The surface this binder covers is mostly β-sheet, where exposed valine, isoleucine and phenylalanine side chains form a nonpolar patch bordered by charged residues. It belongs to a DUF4136 domain-containing protein from Campylobacterales. The binder is a 73-residue minibinder with three helices and an acidic C-terminal tail. All structures and binding outcomes here are computed, and none has been checked by experiment.

Target sequence: MKKLFLALLLSSSLYSASLYTLDNVHSLNLYFSSEAAFLNQDKKTMLKNMVTDKLTKAGFTLGKTDASILVVKIDAIEVKGTHVIHIEVGLGEEVTTKRKDQIETFSYTYLSNKFIKTQDPDKATLEYLTLLVDEFIKAQKDDNE

Starting binder sequence: NKLTVREIFERAFEDAVDADDLEGALAMFERHFDRAFDDFEGDDEARRRILSAGSLMENFIAVLFSDDDEEEQ

Predicted complex (target, then binder):
Amino acid sequence: MKKLFLALLLSSSLYSASLYTLDNVHSLNLYFSSEAAFLNQDKKTMLKNMVTDKLTKAGFTLGKTDASILVVKIDAIEVKGTHVIHIEVGLGEEVTTKRKDQIETFSYTYLSNKFIKTQDPDKATLEYLTLLVDEFIKAQKDDNE
Amino acid sequence: NKLTVREIFERAFEDAVDADDLEGALAMFERHFDRAFDDFEGDDEARRRILSAGSLMENFIAVLFSDDDEEEQ
Repeated sequence: MKKLFLALLLSSSLYSASLYTLDNVHSLNLYFSSEAAFLNQDKKTMLKNMVTDKLTKAGFTLGKTDASILVVKIDAIEVKGTHVIHIEVGLGEEVTTKRKDQIETFSYTYLSNKFIKTQDPDKATLEYLTLLVDEFIKAQKDDNE
Repeated sequence: NKLTVREIFERAFEDAVDADDLEGALAMFERHFDRAFDDFEGDDEARRRILSAGSLMENFIAVLFSDDDEEEQ
């Protein structure tokens, strides 16, 4: 049964073209999470600092209370020296549902991700995390002029 | 048993990736997924972790069986 696999891939594609989701997003808090075995704490710190630096240079304000959360998740598995890595960059915001009960909850209003097969996981992670963060920054600039 | 949900699926993943092709790999992995899900009936937290871990591992299998190695530029 391939239903679960196809649904996940299609969902990822649908989220990459959202309009108006980044309008007026100027402040962020960064949440960085990884269970990937190849990423030790020093490597995670280097990646987190790189993302922080790019966001600051792009004009975002970081660390404000109640700011939206930019979620960076990295996961991986290794088979015979080959790594498959999943990198996700999403914007999490407090939202109110439109259904009758109008529940306040946390939801992604931007989502981009990539699967990578590589023999050099450190290089690939740096390159593709950079790409996904740059895409977020471009999307935010496009939505705000 | 002391295995976490992730350890259960990592072992299932190792078995699945030795299959002859993607269809066989996914079928083998899905049997492990279904068994794990059924074994944790009544444990909602474990079942949520099974769903999350299983979905990610199926995508890893699909990528491993891909002929496309150019994603690491």

At the start, the binder's third helix lies across the sheet, with F60 against target D75, A76, I77, V84, I85, H86 and F115. Binder L56, M57, N59, V63 and L64 fill in around it. From the first helix, F13 and V17 cover target V79, while R6 forms salt bridges with target E35 and D75. Substitutions always refer to the binder, and each variant is compared with the reference, meaning the best design so far.

The first variant, D69T, leaves the binder's predicted hold on the target as it was. This tail aspartate only grazes target K117, and the threonine finds no lasting contact, so the negative charge appears to contribute little. The starting design remains the reference.

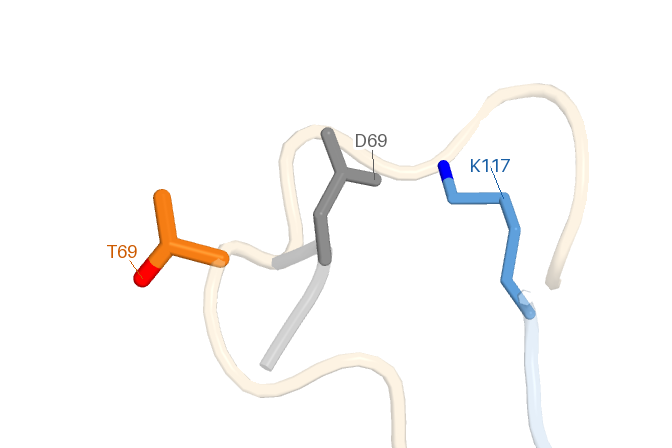
D69T is shown near target K117, with the old side chain in gray, the new one in orange and the target in blue. Throughout, dashed lines are the polar contacts of just the one model drawn; a bond that most other predictions lack is treated as absent in the text.

The effect of L26A with L56F on predicted binding is negative, and neither is kept. In the reference, L26 on the second helix touches target K2, and L56 rests against target D75, H86 and F115. The variant cannot be placed reliably on the target. Alanine may give up useful packing, or the phenyl ring may crowd the sheet, but the two cannot be separated here.

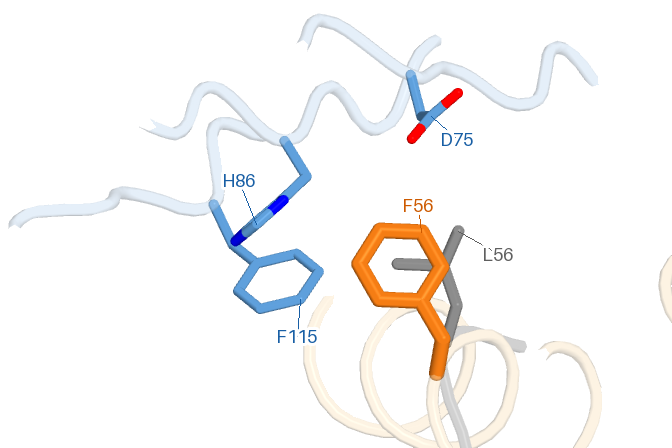
L56F is shown with target D75, H86 and F115.

Modelled binding after L56V, F60M and E71V remains comparable. The shorter V56 reaches only target H86, while flexible, nonpolar M60 covers most of the phenylalanine's site. The binder shifts, and its tail makes backbone-to-backbone hydrogen bonds, V71 with target F115 and D69 with target K117. Binder E70 also engages target Y128. Possibly offsetting this, R6 loses its bonds to target D75 and A76, and M57 leaves target I77. The reference is unchanged.

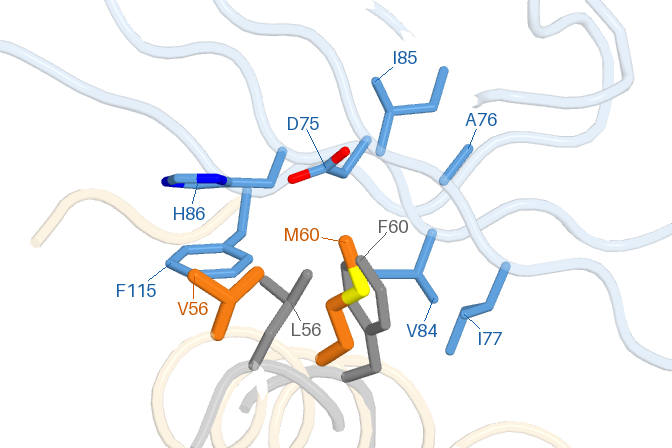
F60M and L56V are shown with target D75, A76, I77, V84, I85, H86 and F115.

It would seem that E23A with F60E leaves predicted affinity lower, so the pair is dropped. Binder E23, on the second helix, has no regular partner on the target, whereas F60 sits in the middle of the nonpolar patch. No dependable complex emerges for the variant. F60E is the likelier cause, since burying a carboxylate is costly, especially beside target D75.

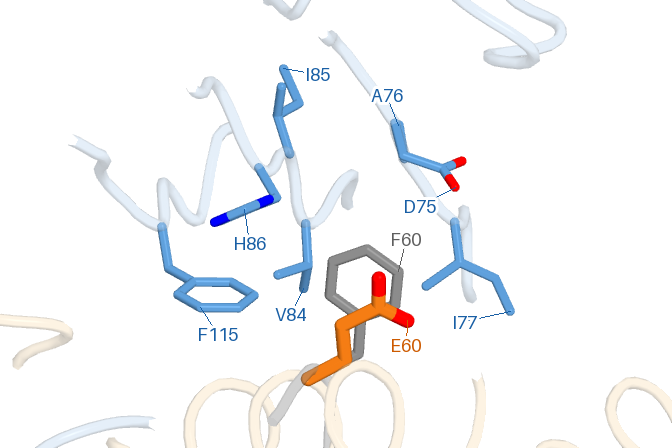
F60E is shown with the variant laid onto the reference pose, among target D75, A76, I77, V84, I85, H86 and F115.

D68E leaves the modelled hold where it was and is not adopted. Both aspartate and glutamate merely brush target K117 from the tail. The substitution preserves the charge, and its extra methylene apparently reaches nothing useful.

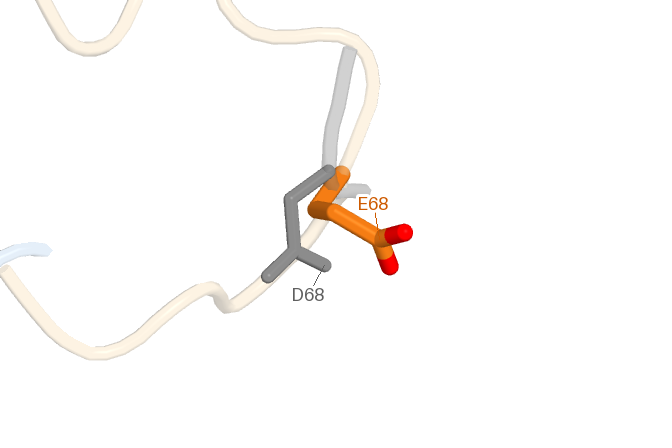
D68E is shown with the old binder laid onto the new pose and no target residue near enough to draw.

The combined effect of F60W, V63I and D68Y on computed binding is negative. In the reference, V63 lies against target V84, F115 and K117, sharing the first two with F60, while D68 is peripheral. All three side chains grow, and the variant's position becomes uncertain. The large indole may not fit the central site, though no substitution is tested alone. The reference stands.

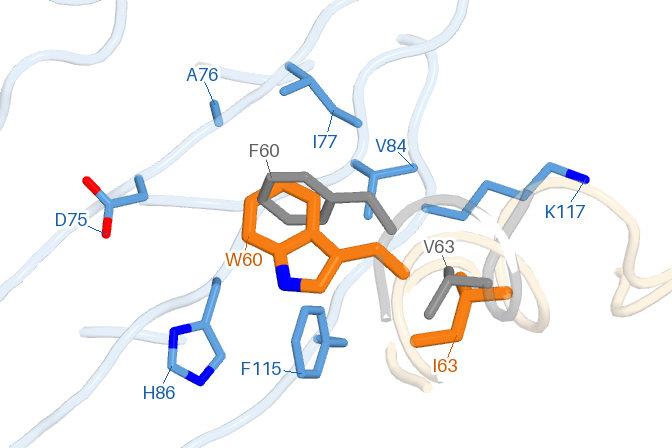
F60W and V63I are shown with target D75, A76, I77, V84, H86, F115 and K117.

After E14Q, F60M and E72S, predicted binding stays comparable, and the set is not kept. Position 14, on the first helix, makes no consistent contact with either side chain. Methionine again occupies most of the central site, this time missing target H86, and S72 picks up a contact with target K114 that the glutamate lacked. Binder R6 loses its bonds to target D75 and A76. An aromatic ring thus seems dispensable at position 60.

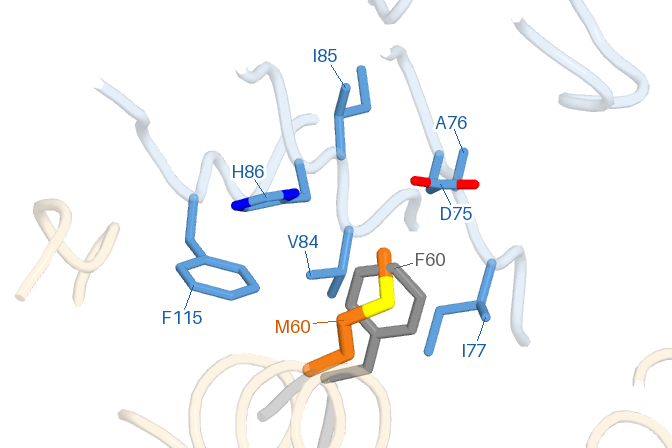
F60M is shown with target D75, A76, I77, V84, I85, H86 and F115.

V63L with E71A appears to leave predicted affinity higher, and this variant becomes the reference. Leucine retains the valine's contacts and extends to target I116. Where E71 only skimmed target Y128, A71 pairs its backbone with that of target F115. The binder shifts, D69 pairs likewise with target K117, and E70 forms a salt bridge with target K114, although L64 leaves target V79. The tail now runs along the target much like an added β-strand. Similar pairing arose without a gain in the variant containing E71V, so it cannot simply take the credit, and the longer reach of leucine may also matter.

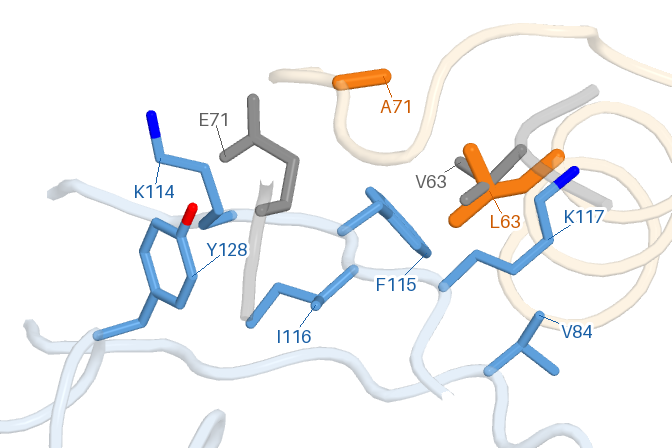
V63L and E71A are shown with target V84, K114, F115, I116, K117 and Y128.

The predicted effect of F60M with A71V is strongly negative, and both are set aside. These substitutions alter the central packing residue and the tail residue paired with target F115, and the variant has no trustworthy bound arrangement. The contacts do not explain this, since M60 and V71 were tolerated together earlier. Their effect may depend on the surrounding sequence.

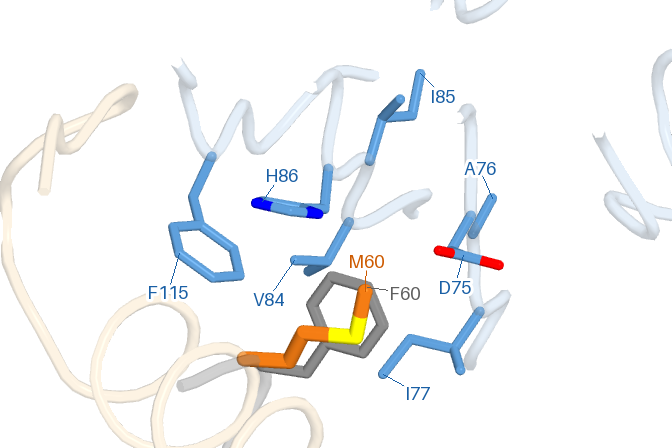
F60M is shown at the site formed by target D75, A76, I77, V84, I85, H86 and F115.

Modelled binding after L63Y and E70R deteriorates sharply. In the reference, L63 fits among target V84, F115, I116 and K117, while E70 bridges to target K114 and hydrogen-bonds to target Y128. The variant cannot be positioned with confidence. Tyrosine may be too bulky for the leucine's place, and arginine may be repelled by the target lysine. Neither is carried forward.

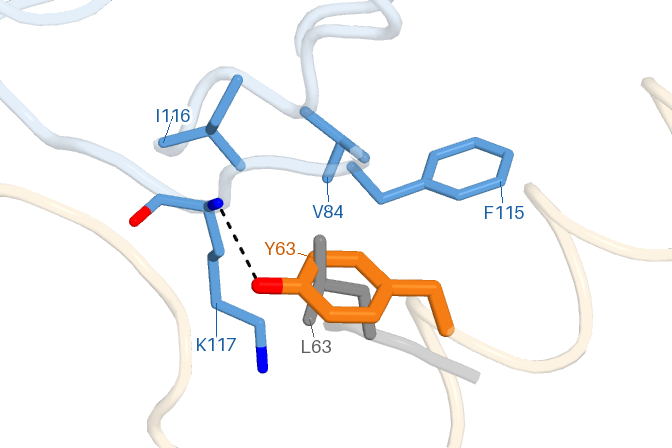
L63Y is shown with target V84, F115, I116 and K117.

It would seem that E58D with D68E leaves computed affinity far lower. Binder E58, on the third helix, has no persistent contact, and D68 only grazes target K117, yet the variant lacks a well-defined placement. D68E was neutral on the starting design, which casts some suspicion on E58D. Aspartate favors helices less than glutamate does and might unsettle this one, but the contacts offer no explanation. The reference stays.

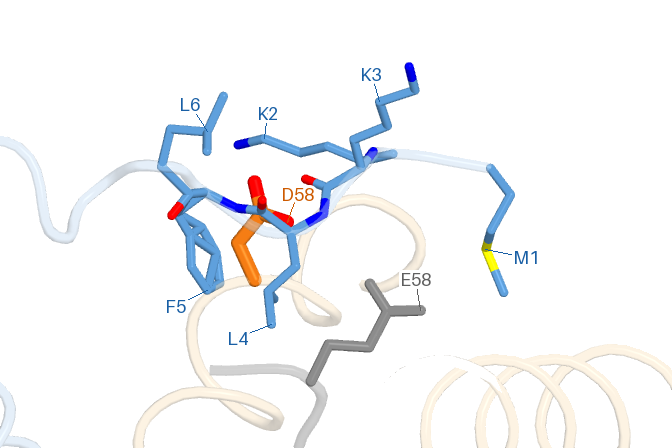
E58D is shown with the variant laid onto the reference pose, beside target M1, K2, K3, L4, F5 and L6.

L56R with A71E leaves the predicted hold much looser, and the pair is discarded. Arginine brings a long, charged side chain to where leucine meets target D75, H86 and F115, and glutamate returns to a tail position now paired with target F115. No reliable complex is available to inspect. Plausibly, charge is unwelcome near that aromatic residue, even with target D75 available to the arginine.

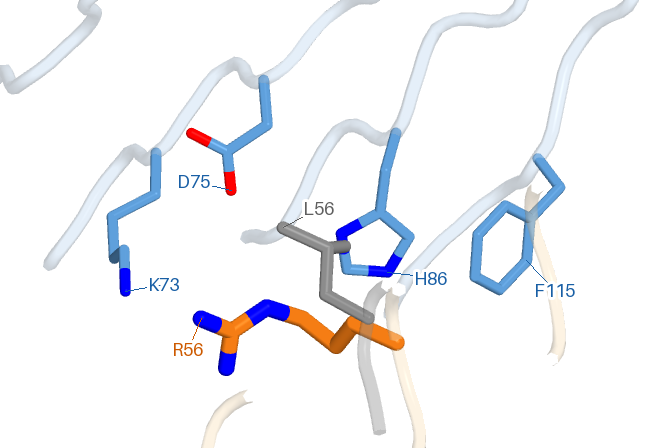
L56R is shown with target K73, D75, H86 and F115.

The effect of L56V, E70V and E72S on predicted binding is positive, and all three enter the reference. Binder V56 keeps only target H86, V70 rests on target Y128, and S72 hydrogen-bonds to target K114. Both glutamates' salt bridges to that lysine disappear, as does the contact of L63 with target V84, so the contacts alone do not account for the gain. Exposed salt bridges are often worth little, and a less acidic tail carrying a strand-favoring valine may lie more readily along the sheet.

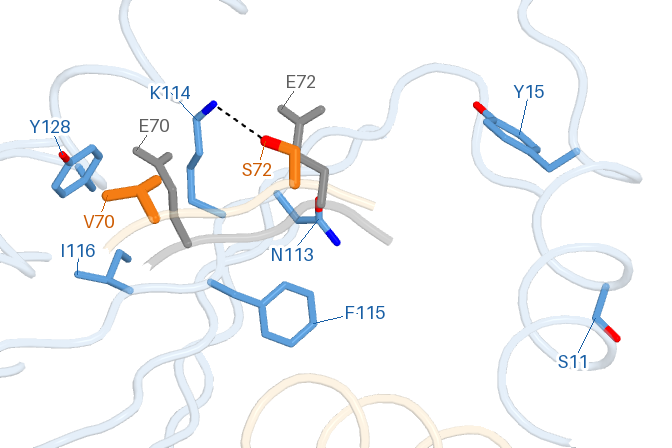
E70V and E72S are shown with target S11, Y15, N113, K114, F115, I116 and Y128.

Computed binding after E14Q and A71V improves, and both are carried forward. Binder Q14 lightly touches target I77, E78 and V79, where the glutamate had no stable contact, perhaps because a neutral amide is not repelled by target E78. Binder V71 preserves the backbone bond to target F115, and V70 gains packing against target I116. Valine suits an extended chain, but each substitution has already appeared in variants that brought no gain, so any benefit seems to depend on context.

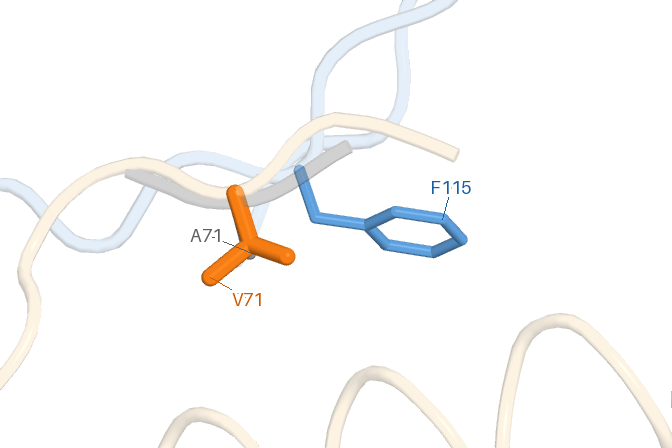
A71V is shown with target F115.

A53L appears to leave predicted affinity higher and joins the reference. On the third helix, the alanine has no sustained contact, and leucine just reaches target D75. Elsewhere, binder R49 gains a salt bridge with target E35, and the backbone of binder D68 hydrogen-bonds to target K117. As a lone substitution, A53L earns the credit, but its own contact is so light that it probably acts indirectly, by adjusting how the helix sits.

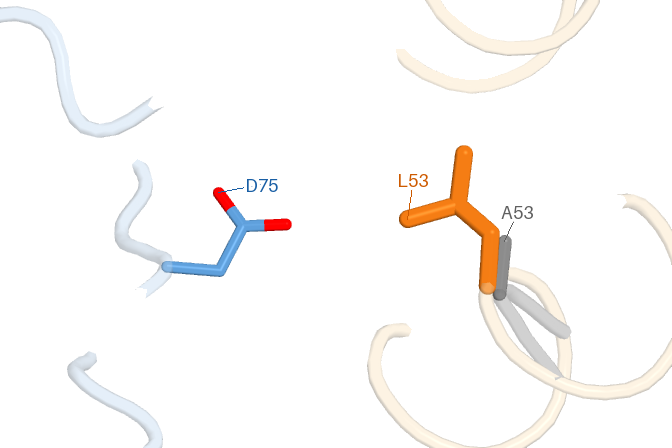
A53L is shown near target D75, with the old binder laid onto the new pose.

F60M with D69T leaves the expected hold about as it was, and neither is retained. Methionine covers the phenylalanine's contacts and also touches target D75. Threonine maintains the backbone pairing with target K117, which needs no particular side chain, and binder Q73 adds a hydrogen bond to target N113. Additional contacts do not necessarily improve a prediction.

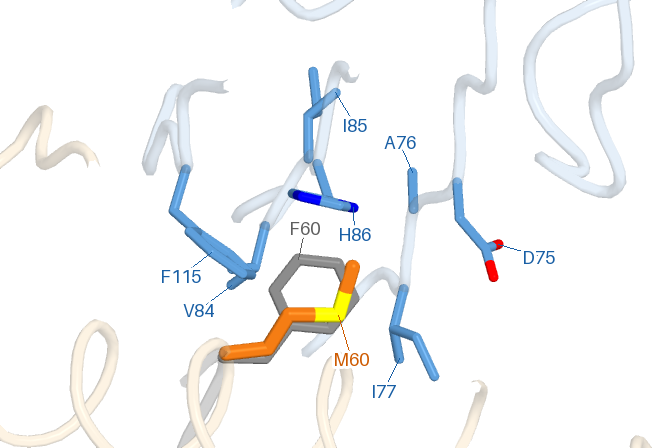
F60M is shown against target D75, A76, I77, V84, I85, H86 and F115.

The best design overall therefore carries E14Q, A53L, L56V, V63L, E70V, E71V and E72S. It is predicted to bind far better than the starting design, and its interface is modelled with confidence.

Final binder sequence: NKLTVREIFERAFQDAVDADDLEGALAMFERHFDRAFDDFEGDDEARRRILSLGSVMENFIALLFSDDDVVSQ

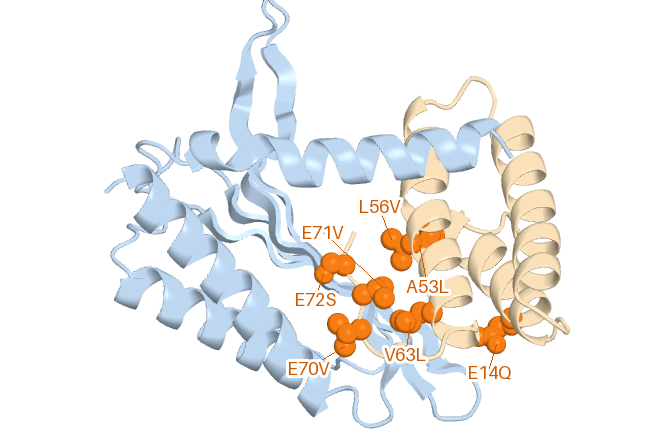
The whole final complex is shown with the target in pale blue, the binder in pale orange and side chains that differ from the start as orange spheres.

Against this target, the predictions favor a helix that lays moderately sized nonpolar side chains on the sheet. Binder position 60 is central, covering target I77, V84, H86 and F115 with phenylalanine or, less dependably, methionine. Leucine at 63, valine or leucine at 56, and leucine at 53 accompany it. Binder F13 and V17 cover target V79, while binder R6, D18 and R49 make bordering salt bridges with target D75, K80 and E35, respectively.

The predictions also favor a less acidic tail whose backbone pairs with target F115 and K117, with valines at binder positions 70 and 71 and a small polar residue at 72. They argue against charge or added bulk at binder positions 56 and 60, a large aromatic at 63, arginine at 70, glutamate at 71 and aspartate at 58. Each of these cautions comes from substitutions made in combination, so each is provisional.